Fitting a nanobody to an acidic face of a PepSY domain

A tyrosine ring stood out beside a run of aspartates and glutamates on the strands of the target, a PepSY domain-containing protein from Bacillales. The binder was a nanobody of 125 residues.

The target sequence, possibly one domain of the protein, was: MAFTPPEIGHAAVDQQLTAQKTISKEEAKEIAQKQVKGRVLYVDLDRDDGVLKYEVIILTDKDQVYEVEINANTGQVIKVEQEND

The starting nanobody was: AVQLQASGGGFVQPGGSLRLSCAASGFTFSSYSMGWFRQAPGKEREFVSAIKKSNGNTYYADSVKGRFTISRDNSKNTVYLQMNSLRAEDTATYYCAATSFNAVGPHTVLLFKYWGQGTQVTVSS

In silico complex, binder last:
């Protein structure tokens, strides 16, 4: 079979798929729970300073609340912040 | 000490407008997301609106979308709620609140650590 990549539209589709690739909400929860052991209360997906990120709120068994920010394209943990008080 | 001082409530006819203000002190205002909640007698406190600290994105309960507008002025340490097209079901005590987290929206009441004492809004037919 001659490999003809799908037409020029297929190449554009590959670029579009790559540009839209994000980790799932479930992957973000798993990543966050590796950082902070607890129950996920809330997840937001938002763009801030050009970075698409998940913001995952976790309640620990010691009743502390954390926010874990995760790059939605790479899965890299950006920040872990405990509630200020 | 942290203080959130809500004001601007009152009596208004259906279809009228009010603007609520909430002046904050005792914390770095620009580092907090701000929210408005309301509670009518016999009901649970419900989310109305929030504005994110990081980018100023706004969130609204479905019941108020298109009628209410949240805004903030970091130079005055103040968050506002412009309420237009008011209805009887908007009658409640309105509370402003603050959280140090970015993640805000419906169902985030547990994230808000600081609370004002509230201002009464009564929409009478």
């Amino acid at each position: 079979m001659a490999f003809t990549p799908p037409e020029i539209g297929h190449a554009a589709v590959d670029q579009q798929l790559t540009a839209q690739k994000t980790i799932s909400k479930e992957e973000a929860k798993e990543i966050a729970q590796k950082q902070v052991k607890g129950r996920v209360l809330y997840v937001d997906l938002d763009r801030d300073d050009g970075v698409l990120k998940y913001e995952v709120i976790i309640l620990t068994d010691k009743d502390q609340v954390y926010e874990v920010e995760i790059n939605a394209n790479t899965g890299q943990v950006i920040k872990v912040e405990q509630e200020n008080d | 000490a942290v203080q959130l001082q809500a004001s601007g409530g009152g009596f208004v006819q259906p279809g009228g407008s009010l603007r609520l203000s909430c002046a904050a002190s005792g914390f770095t205002f620009s580092s907090y997301s701000m929210g408005w909640f309301r509670q009518a007698p016999g009901k649970e406190r419900e989310f109305v609106s929030a504005i994110k600290k990081s980018n100023g994105n706004t969130y609204y309960a479905d019941s108020v979308k298109g009628r209410f507008t949240i805004s903030r002025d970091n130079s005055k340490n103040t968050v506002y709620l412009q309420m237009n097209s008011l209805r009887a079901e908007d009658t409640a005590t309105y509370y402003c609140a603050a959280t140090s987290f970015n993640a805000v929206g419906p169902h985030t009441v547990l994230l808000f650590k600081y609370w004002g004492q509230g201002t009464q809004v009564t929409v009478s037919s």

Every structure and every effect on binding described here came from computation, not from experiment. Residues are numbered sequentially along each chain, not by an antibody scheme.

In the starting model, the binder's CDR2 faced an acidic patch, where K52 formed salt bridges with target D44, D46 and E55, and N55 and N57 hydrogen-bonded to target D46. In CDR3, F101 lay against a surface including target I57, V65 and Y66, while A103 and T108 rested on the tyrosine, target Y42. Each candidate was made from the best design so far, called the parent, and compared with it. All mutations were in the binder.

Predicted affinity for the K52→G candidate went down sharply. The lysine had placed a positive charge among target D44, D46 and E55. Glycine had no side chain to offer these carboxylates, which probably explained why no reliable binding pose emerged.

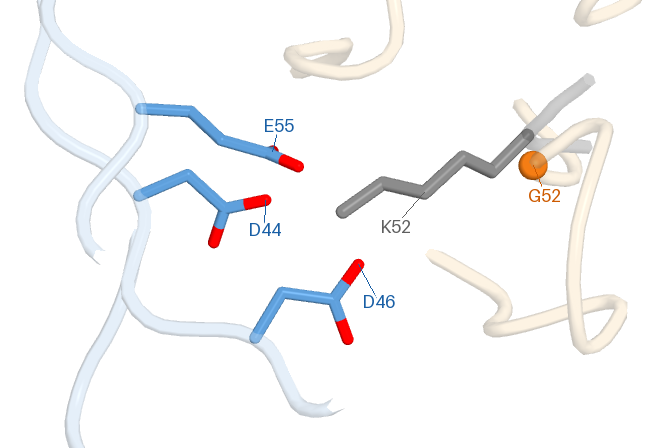
K52→G is shown with target D44, D46 and E55, with the old side chain in gray, the new residue in orange and the target in blue. Dashes in these pictures mark polar contacts in a single prediction; a bond that most other predictions lack is treated as absent in the text.

Relative to the parent, V104→A made the modelled interaction weaker. This CDR3 residue only grazed target Y42 in either form, and binder K53 even lost an unfavorable approach to target K79. The contacts did not explain the decline, and the starting design remained the parent.

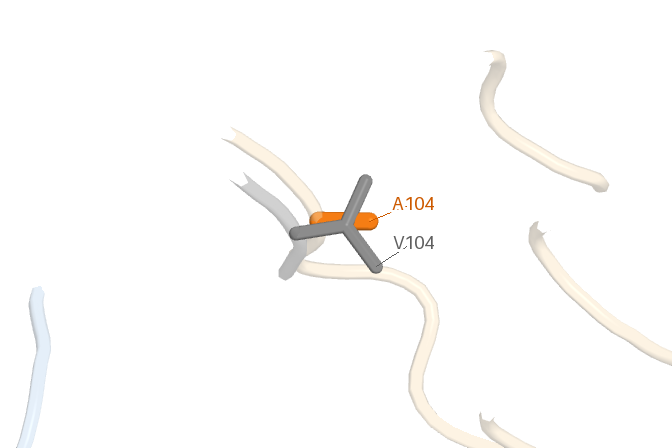
V104→A is shown with no target residue near enough to draw.

The A103→N + T108→G candidate was predicted to bind better, and it became the parent. N103 kept alanine's contact with target I57 and its backbone hydrogen bond to E67, but left Y42 to lie against E55 and hydrogen-bond to that residue's backbone. G108 largely gave up threonine's contact with target Y42. Nearby, binder S100 and F101 reached target E81, and binder N102 settled against target E55. An amide satisfying a backbone polar group was a plausible source of the gain, although neither mutation was tested alone.

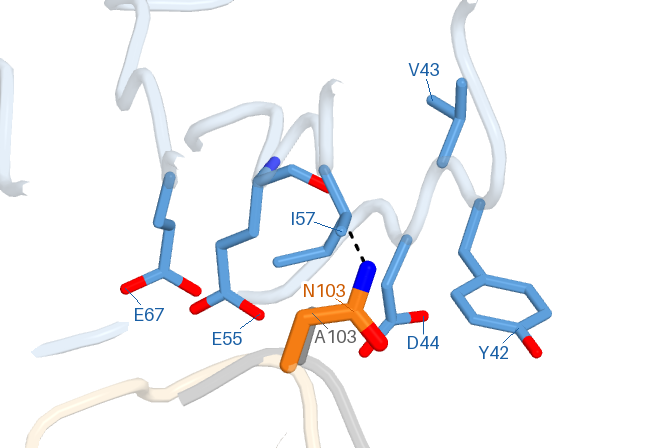
A103→N is shown among target Y42, V43, D44, E55, I57 and E67.

As a result of N102→S + G105→P, computed affinity decreased. Serine preserved the asparagine's contact with target E55 and its hydrogen bonds to E67 and E69. Proline met target Y42, where glycine had made no lasting contact. Since no contact was lost, the cost may have lain in the shape or flexibility of CDR3.

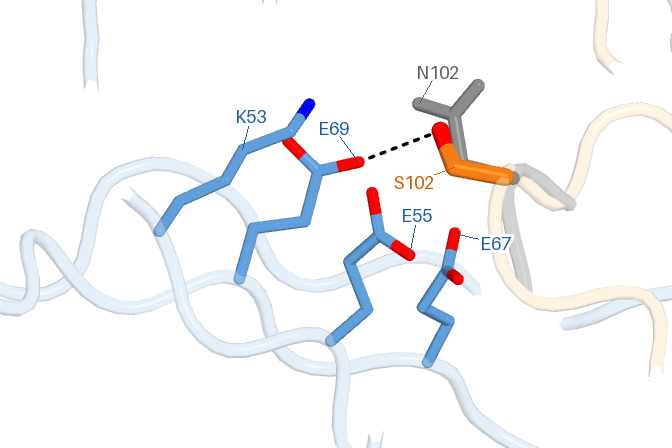
N102→S is shown with target K53, E55, E67 and E69.

With H107→S + L110→Y, the binder's predicted affinity fell steeply. Serine still touched target Y42, as histidine had, while residue 110 moved from target V65 to L41. A smaller surface against the tyrosine and the loss of a leucine–valine pairing could each have hurt, despite new contacts from binder K52 to target D46 and binder P106 to target Y42.

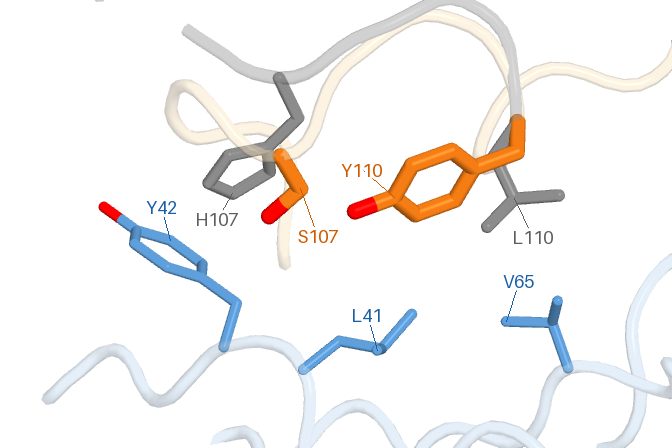
H107→S + L110→Y is shown with target L41, Y42 and V65.

G105→P on its own greatly destabilized the modelled complex. Proline again lay against target Y42, and binder H107 gained a backbone hydrogen bond to the same residue, so the contacts gave no reason for the loss. Glycine allows backbone angles that proline forbids, and the loop in this parent may have been strained by the exchange.

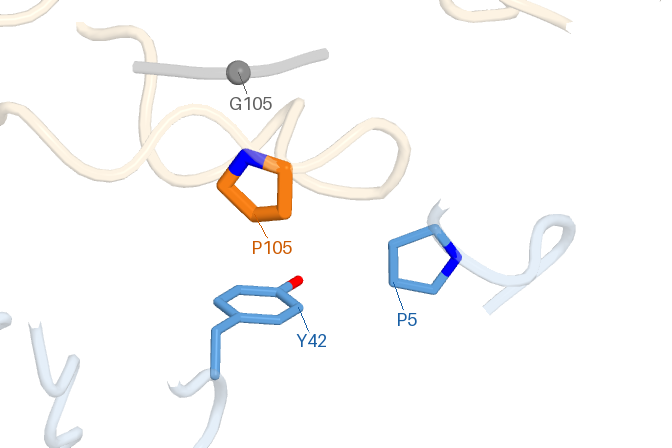
G105→P is shown with target P5 and Y42.

Predicted affinity for the K53→S + F101→V candidate dropped a long way, and the binder could not be placed with confidence. Removing binder K53 should have eased repulsion from target K79. F101, however, had spread across target I57, V65, Y66, E67 and E81 through E83, a surface too broad for valine. Loss of the ring was the likelier cause, though it was not isolated.

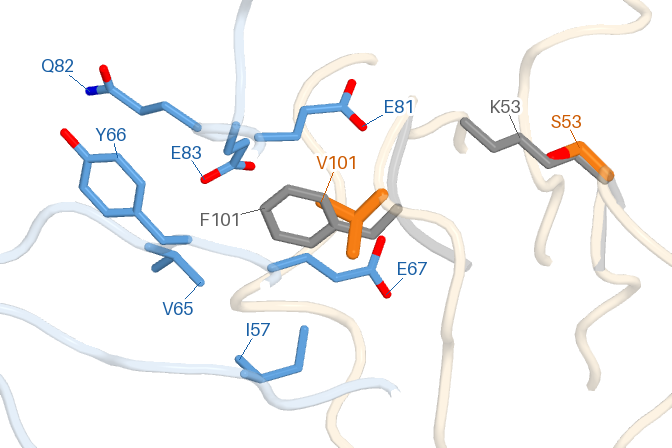
K53→S + F101→V is laid onto the parent's pose beside target I57, V65, Y66, E67 and E81 through E83.

Compared with the parent, N57→H + H107→I weakened the predicted interaction. H57 kept the CDR2 hydrogen bond to target D46, and I107 kept the contact with target Y42 while adding L41. Binder N103 and P106 moved against that tyrosine as binder L111 came away. Packing there seemed to have been rearranged without being improved.

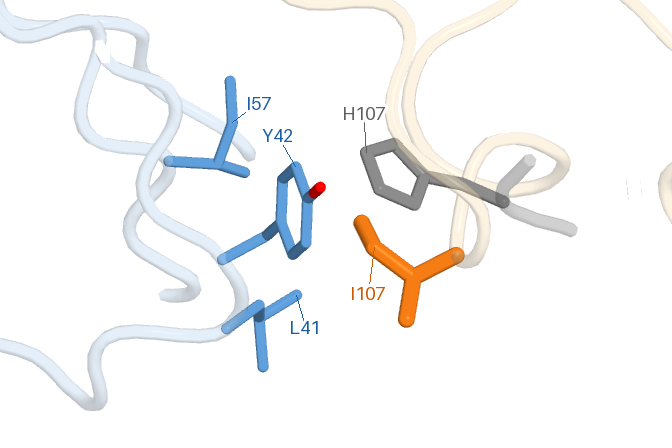
H107→I is shown with target L41, Y42 and I57.

The F101→E + N102→K candidate was expected to bind far worse, and it had no dependable pose. Glutamate replaced the ring that had covered target I57 and V65, bringing negative charge toward E67, E81 and E83. Lysine might have suited so acidic a surface, but it displaced an asparagine hydrogen-bonded to target E69. Either change could have contributed.

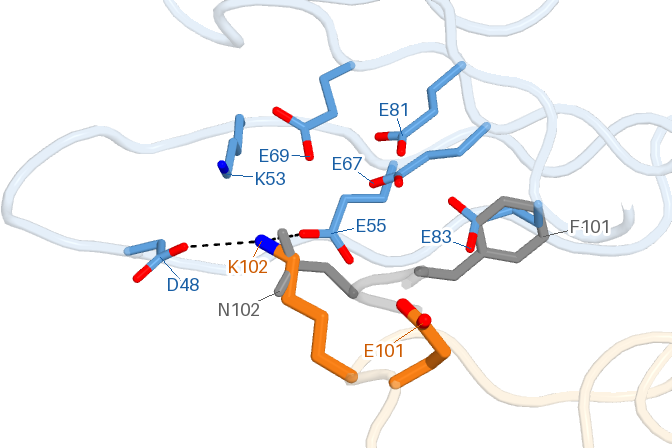
F101→E + N102→K is shown with target D48, K53, E55, E67, E69, E81 and E83.

With L111→H + F112→H, modelled affinity fell heavily. Leucine had spanned target Y42 and I57, whereas histidine lay against I57 and V65, and binder L110 lost its own contact with target V65. Residue 112 only brushed target E83 before and after. A polar ring may have fitted the hydrophobic patch poorly, or F112 may have been supporting the loop.

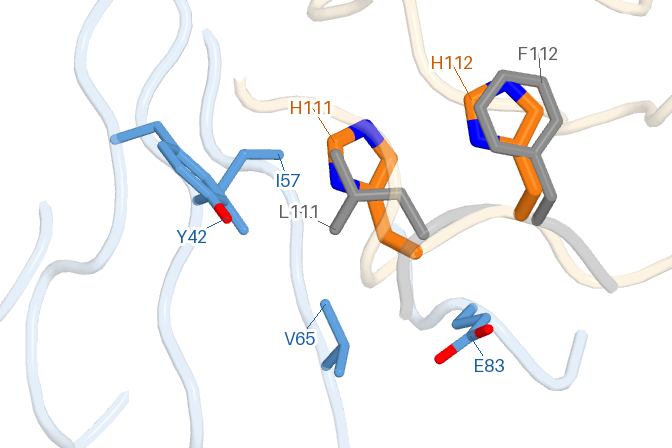
L111→H + F112→H is shown with target Y42, I57, V65 and E83.

K52→I severely destabilized the predicted complex, leaving no trustworthy pose. Isoleucine supplied hydrocarbon bulk but could not replace the salt bridges to target D44, D46 and E55. Filling the space was apparently not enough.

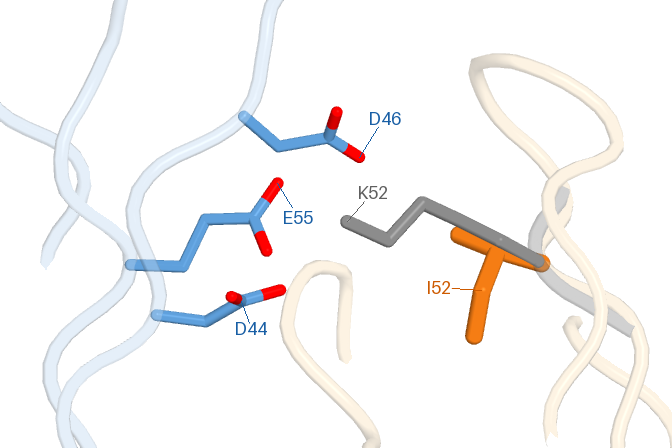
K52→I is laid onto the parent's pose beside target D44, D46 and E55.

Computed affinity for the K52→N candidate also went down sharply, again with the pose unresolved. Asparagine can donate hydrogen bonds to carboxylates, but it is short and neutral. The target's acidic cluster seemed to need the lysine's charge, its reach, or both.

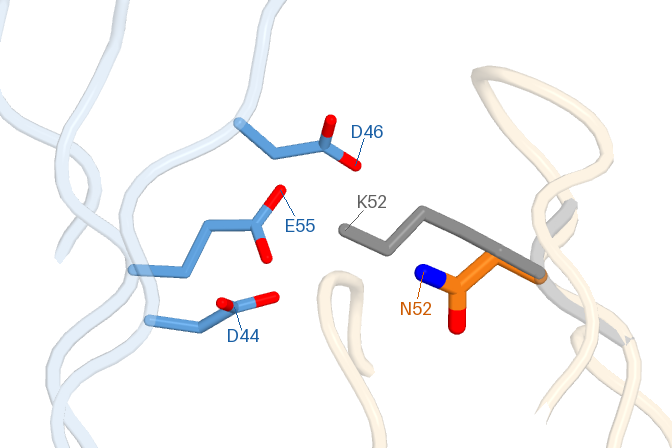
K52→N is laid onto the parent's pose beside target D44, D46 and E55.

Relative to the parent, S54→N left the predicted interaction about as strong as before. Serine in this CDR2 position had rested against target D48, and asparagine added a hydrogen bond to it. The new bond perhaps only replaced one to water, and the mutation was not kept.

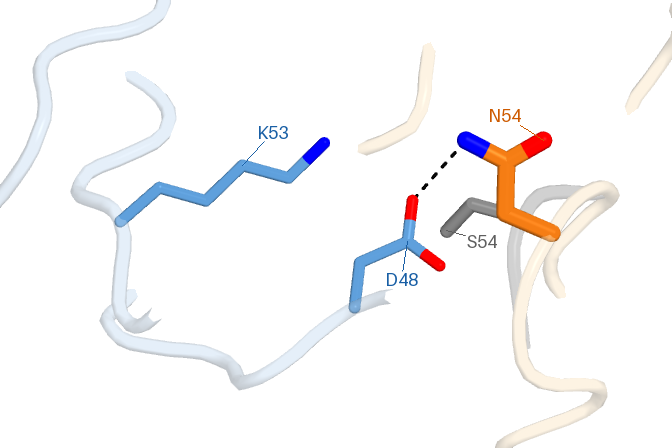
S54→N is shown with target D48 and K53.

The N103→A + H107→D candidate was predicted to bind much worse. Alanine regained target Y42 but gave up the hydrogen bond to the E55 backbone. Unlike histidine, D107 held no lasting contact with the target, and binder L110 left target V65. With losses at both mutated sites, the cost could not be assigned to one.

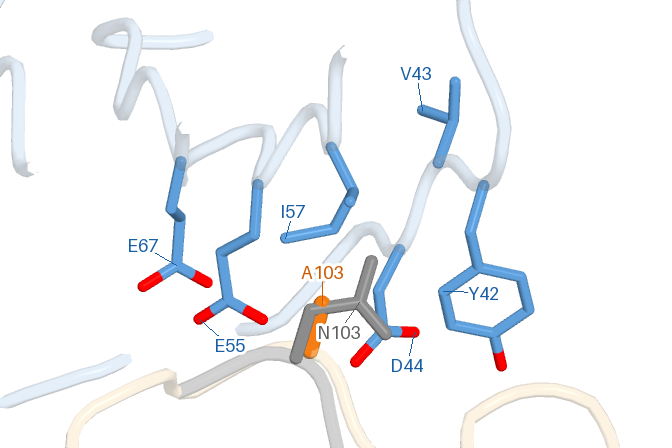
N103→A is shown among target Y42, V43, D44, E55, I57 and E67.

As a result of S100→V, predicted affinity increased, and this candidate became the parent. Serine in this CDR3 position had hydrogen-bonded to target E81, and valine leaned against that residue instead. Glutamate has a hydrocarbon stem beneath its charge, and covering it may have been worth more than a hydrogen bond that water could also supply. The branched side chain might have steadied the loop as well.

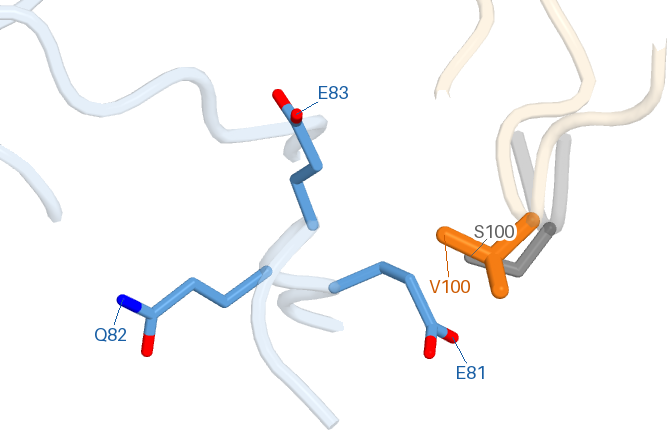
S100→V is shown with target E81, Q82 and E83.

With K52→R + K113→N, computed affinity fell far below the parent's. Arginine kept the salt bridges to target D44, D46 and E55 and pressed against D46, but it also brought its charge near target K53. In CDR3, N113 only skimmed target E83 and N84, where lysine had rested on E83. New repulsion and the loss of a positive residue beside a glutamate were both plausible costs.

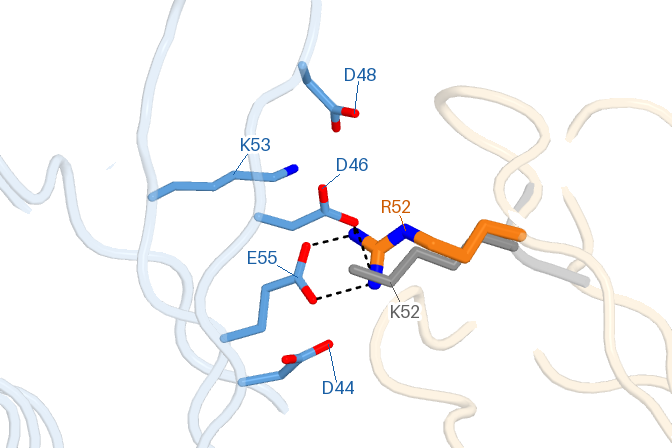
K52→R is shown with target D44, D46, D48, K53 and E55.

V100→S + N103→A strongly destabilized the modelled complex. Serine hydrogen-bonded to target E81 and E83, while alanine again lost the bond to the target's E55 backbone. Binder F101 also left target E81, and binder L111 left target Y42. Undoing the valine probably accounted for part of the loss, and the rest was consistent with a useful role for N103.

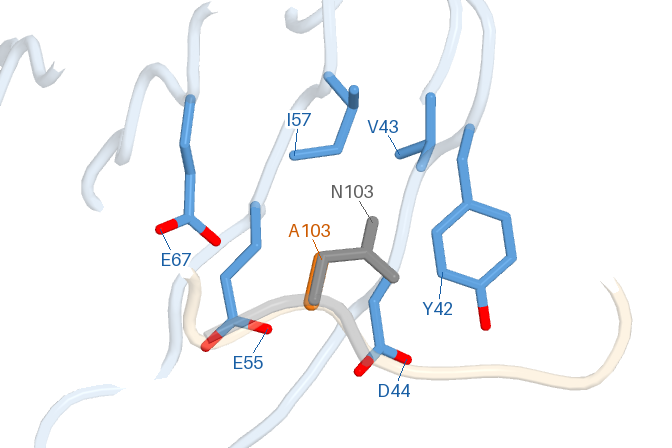
N103→A is shown beside target Y42, V43, D44, E55, I57 and E67.

Predicted affinity for the Y32→H + F101→S candidate plunged, and no convincing pose remained. Y32, in CDR1, had made no persistent contact with the target, whereas F101 had covered the broad patch around target I57, V65 and Y66. Suspicion again fell on the missing ring, although an indirect effect of H32 could not be excluded.

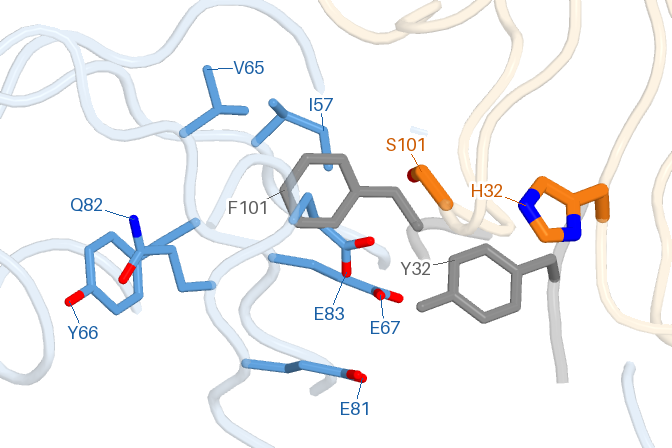
Y32→H + F101→S is shown with target I57, V65, Y66, E67 and E81 through E83.

Relative to the parent, G105→P + H107→D made the predicted interaction stronger, and both mutations were kept. Proline gave position 105 a contact with target Y42. D107 lay against the same tyrosine, as histidine had, and added a backbone hydrogen bond to it, while binder K52 regained close packing with target D46. Proline alone had produced similar Y42 contacts with a large predicted loss, and aspartate had made no lasting contact when paired with N103→A. The two perhaps favored a loop shape that neither reached separately, though this parent also carried V100, which those earlier candidates lacked.

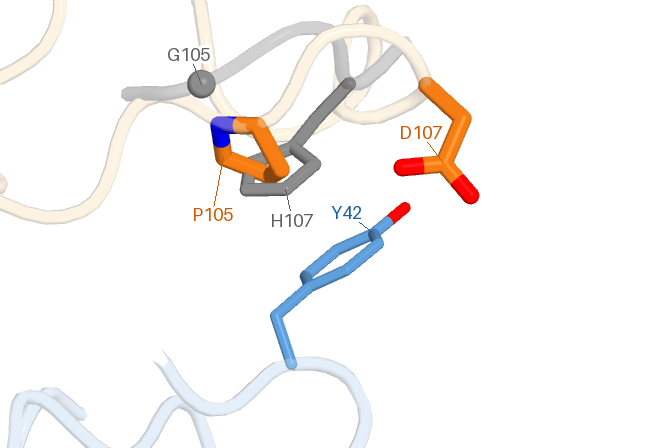
G105→P + H107→D is shown with target Y42.

That candidate was the best overall. It carried S100→V + A103→N + G105→P + H107→D + T108→G, had a confidently modelled interface, and was predicted to bind far better than the starting nanobody.

Its sequence was: AVQLQASGGGFVQPGGSLRLSCAASGFTFSSYSMGWFRQAPGKEREFVSAIKKSNGNTYYADSVKGRFTISRDNSKNTVYLQMNSLRAEDTATYYCAATVFNNVPPDGVLLFKYWGQGTQVTVSS

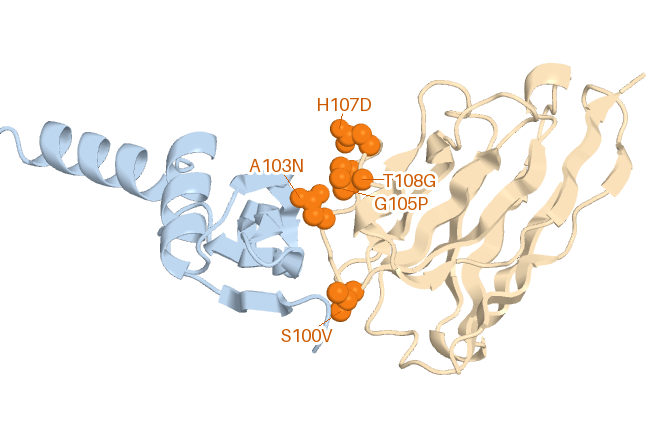
The whole final complex is shown with the target in pale blue, the binder in pale orange and the side chains that differ from the start as orange spheres.

Taken together, the predictions favored a binder with a charged anchor in CDR2 and an aromatic one in CDR3. Lysine at binder position 52 met target D44, D46 and E55, supported by hydrogen bonds from binder N55 and N57. Phenylalanine at 101 covered the surface around target I57 and V65, and every candidate lacking it fared far worse, though each carried a second mutation. Around that ring, the models favored valine at 100 against target E81 and asparagines at 102 and 103 bonding to the target's strands. Target Y42 was best served by leucine at 111 and by proline at 105 together with aspartate at 107.

The predictions argued against neutral residues at binder position 52, small or acidic ones at 101, histidines at 111 and 112 together, and proline at 105 without its partner. Even arginine at 52 was doubtful with target K53 so near. Added contacts were no guarantee of better predicted binding, and each had to be judged within the loop that carried it.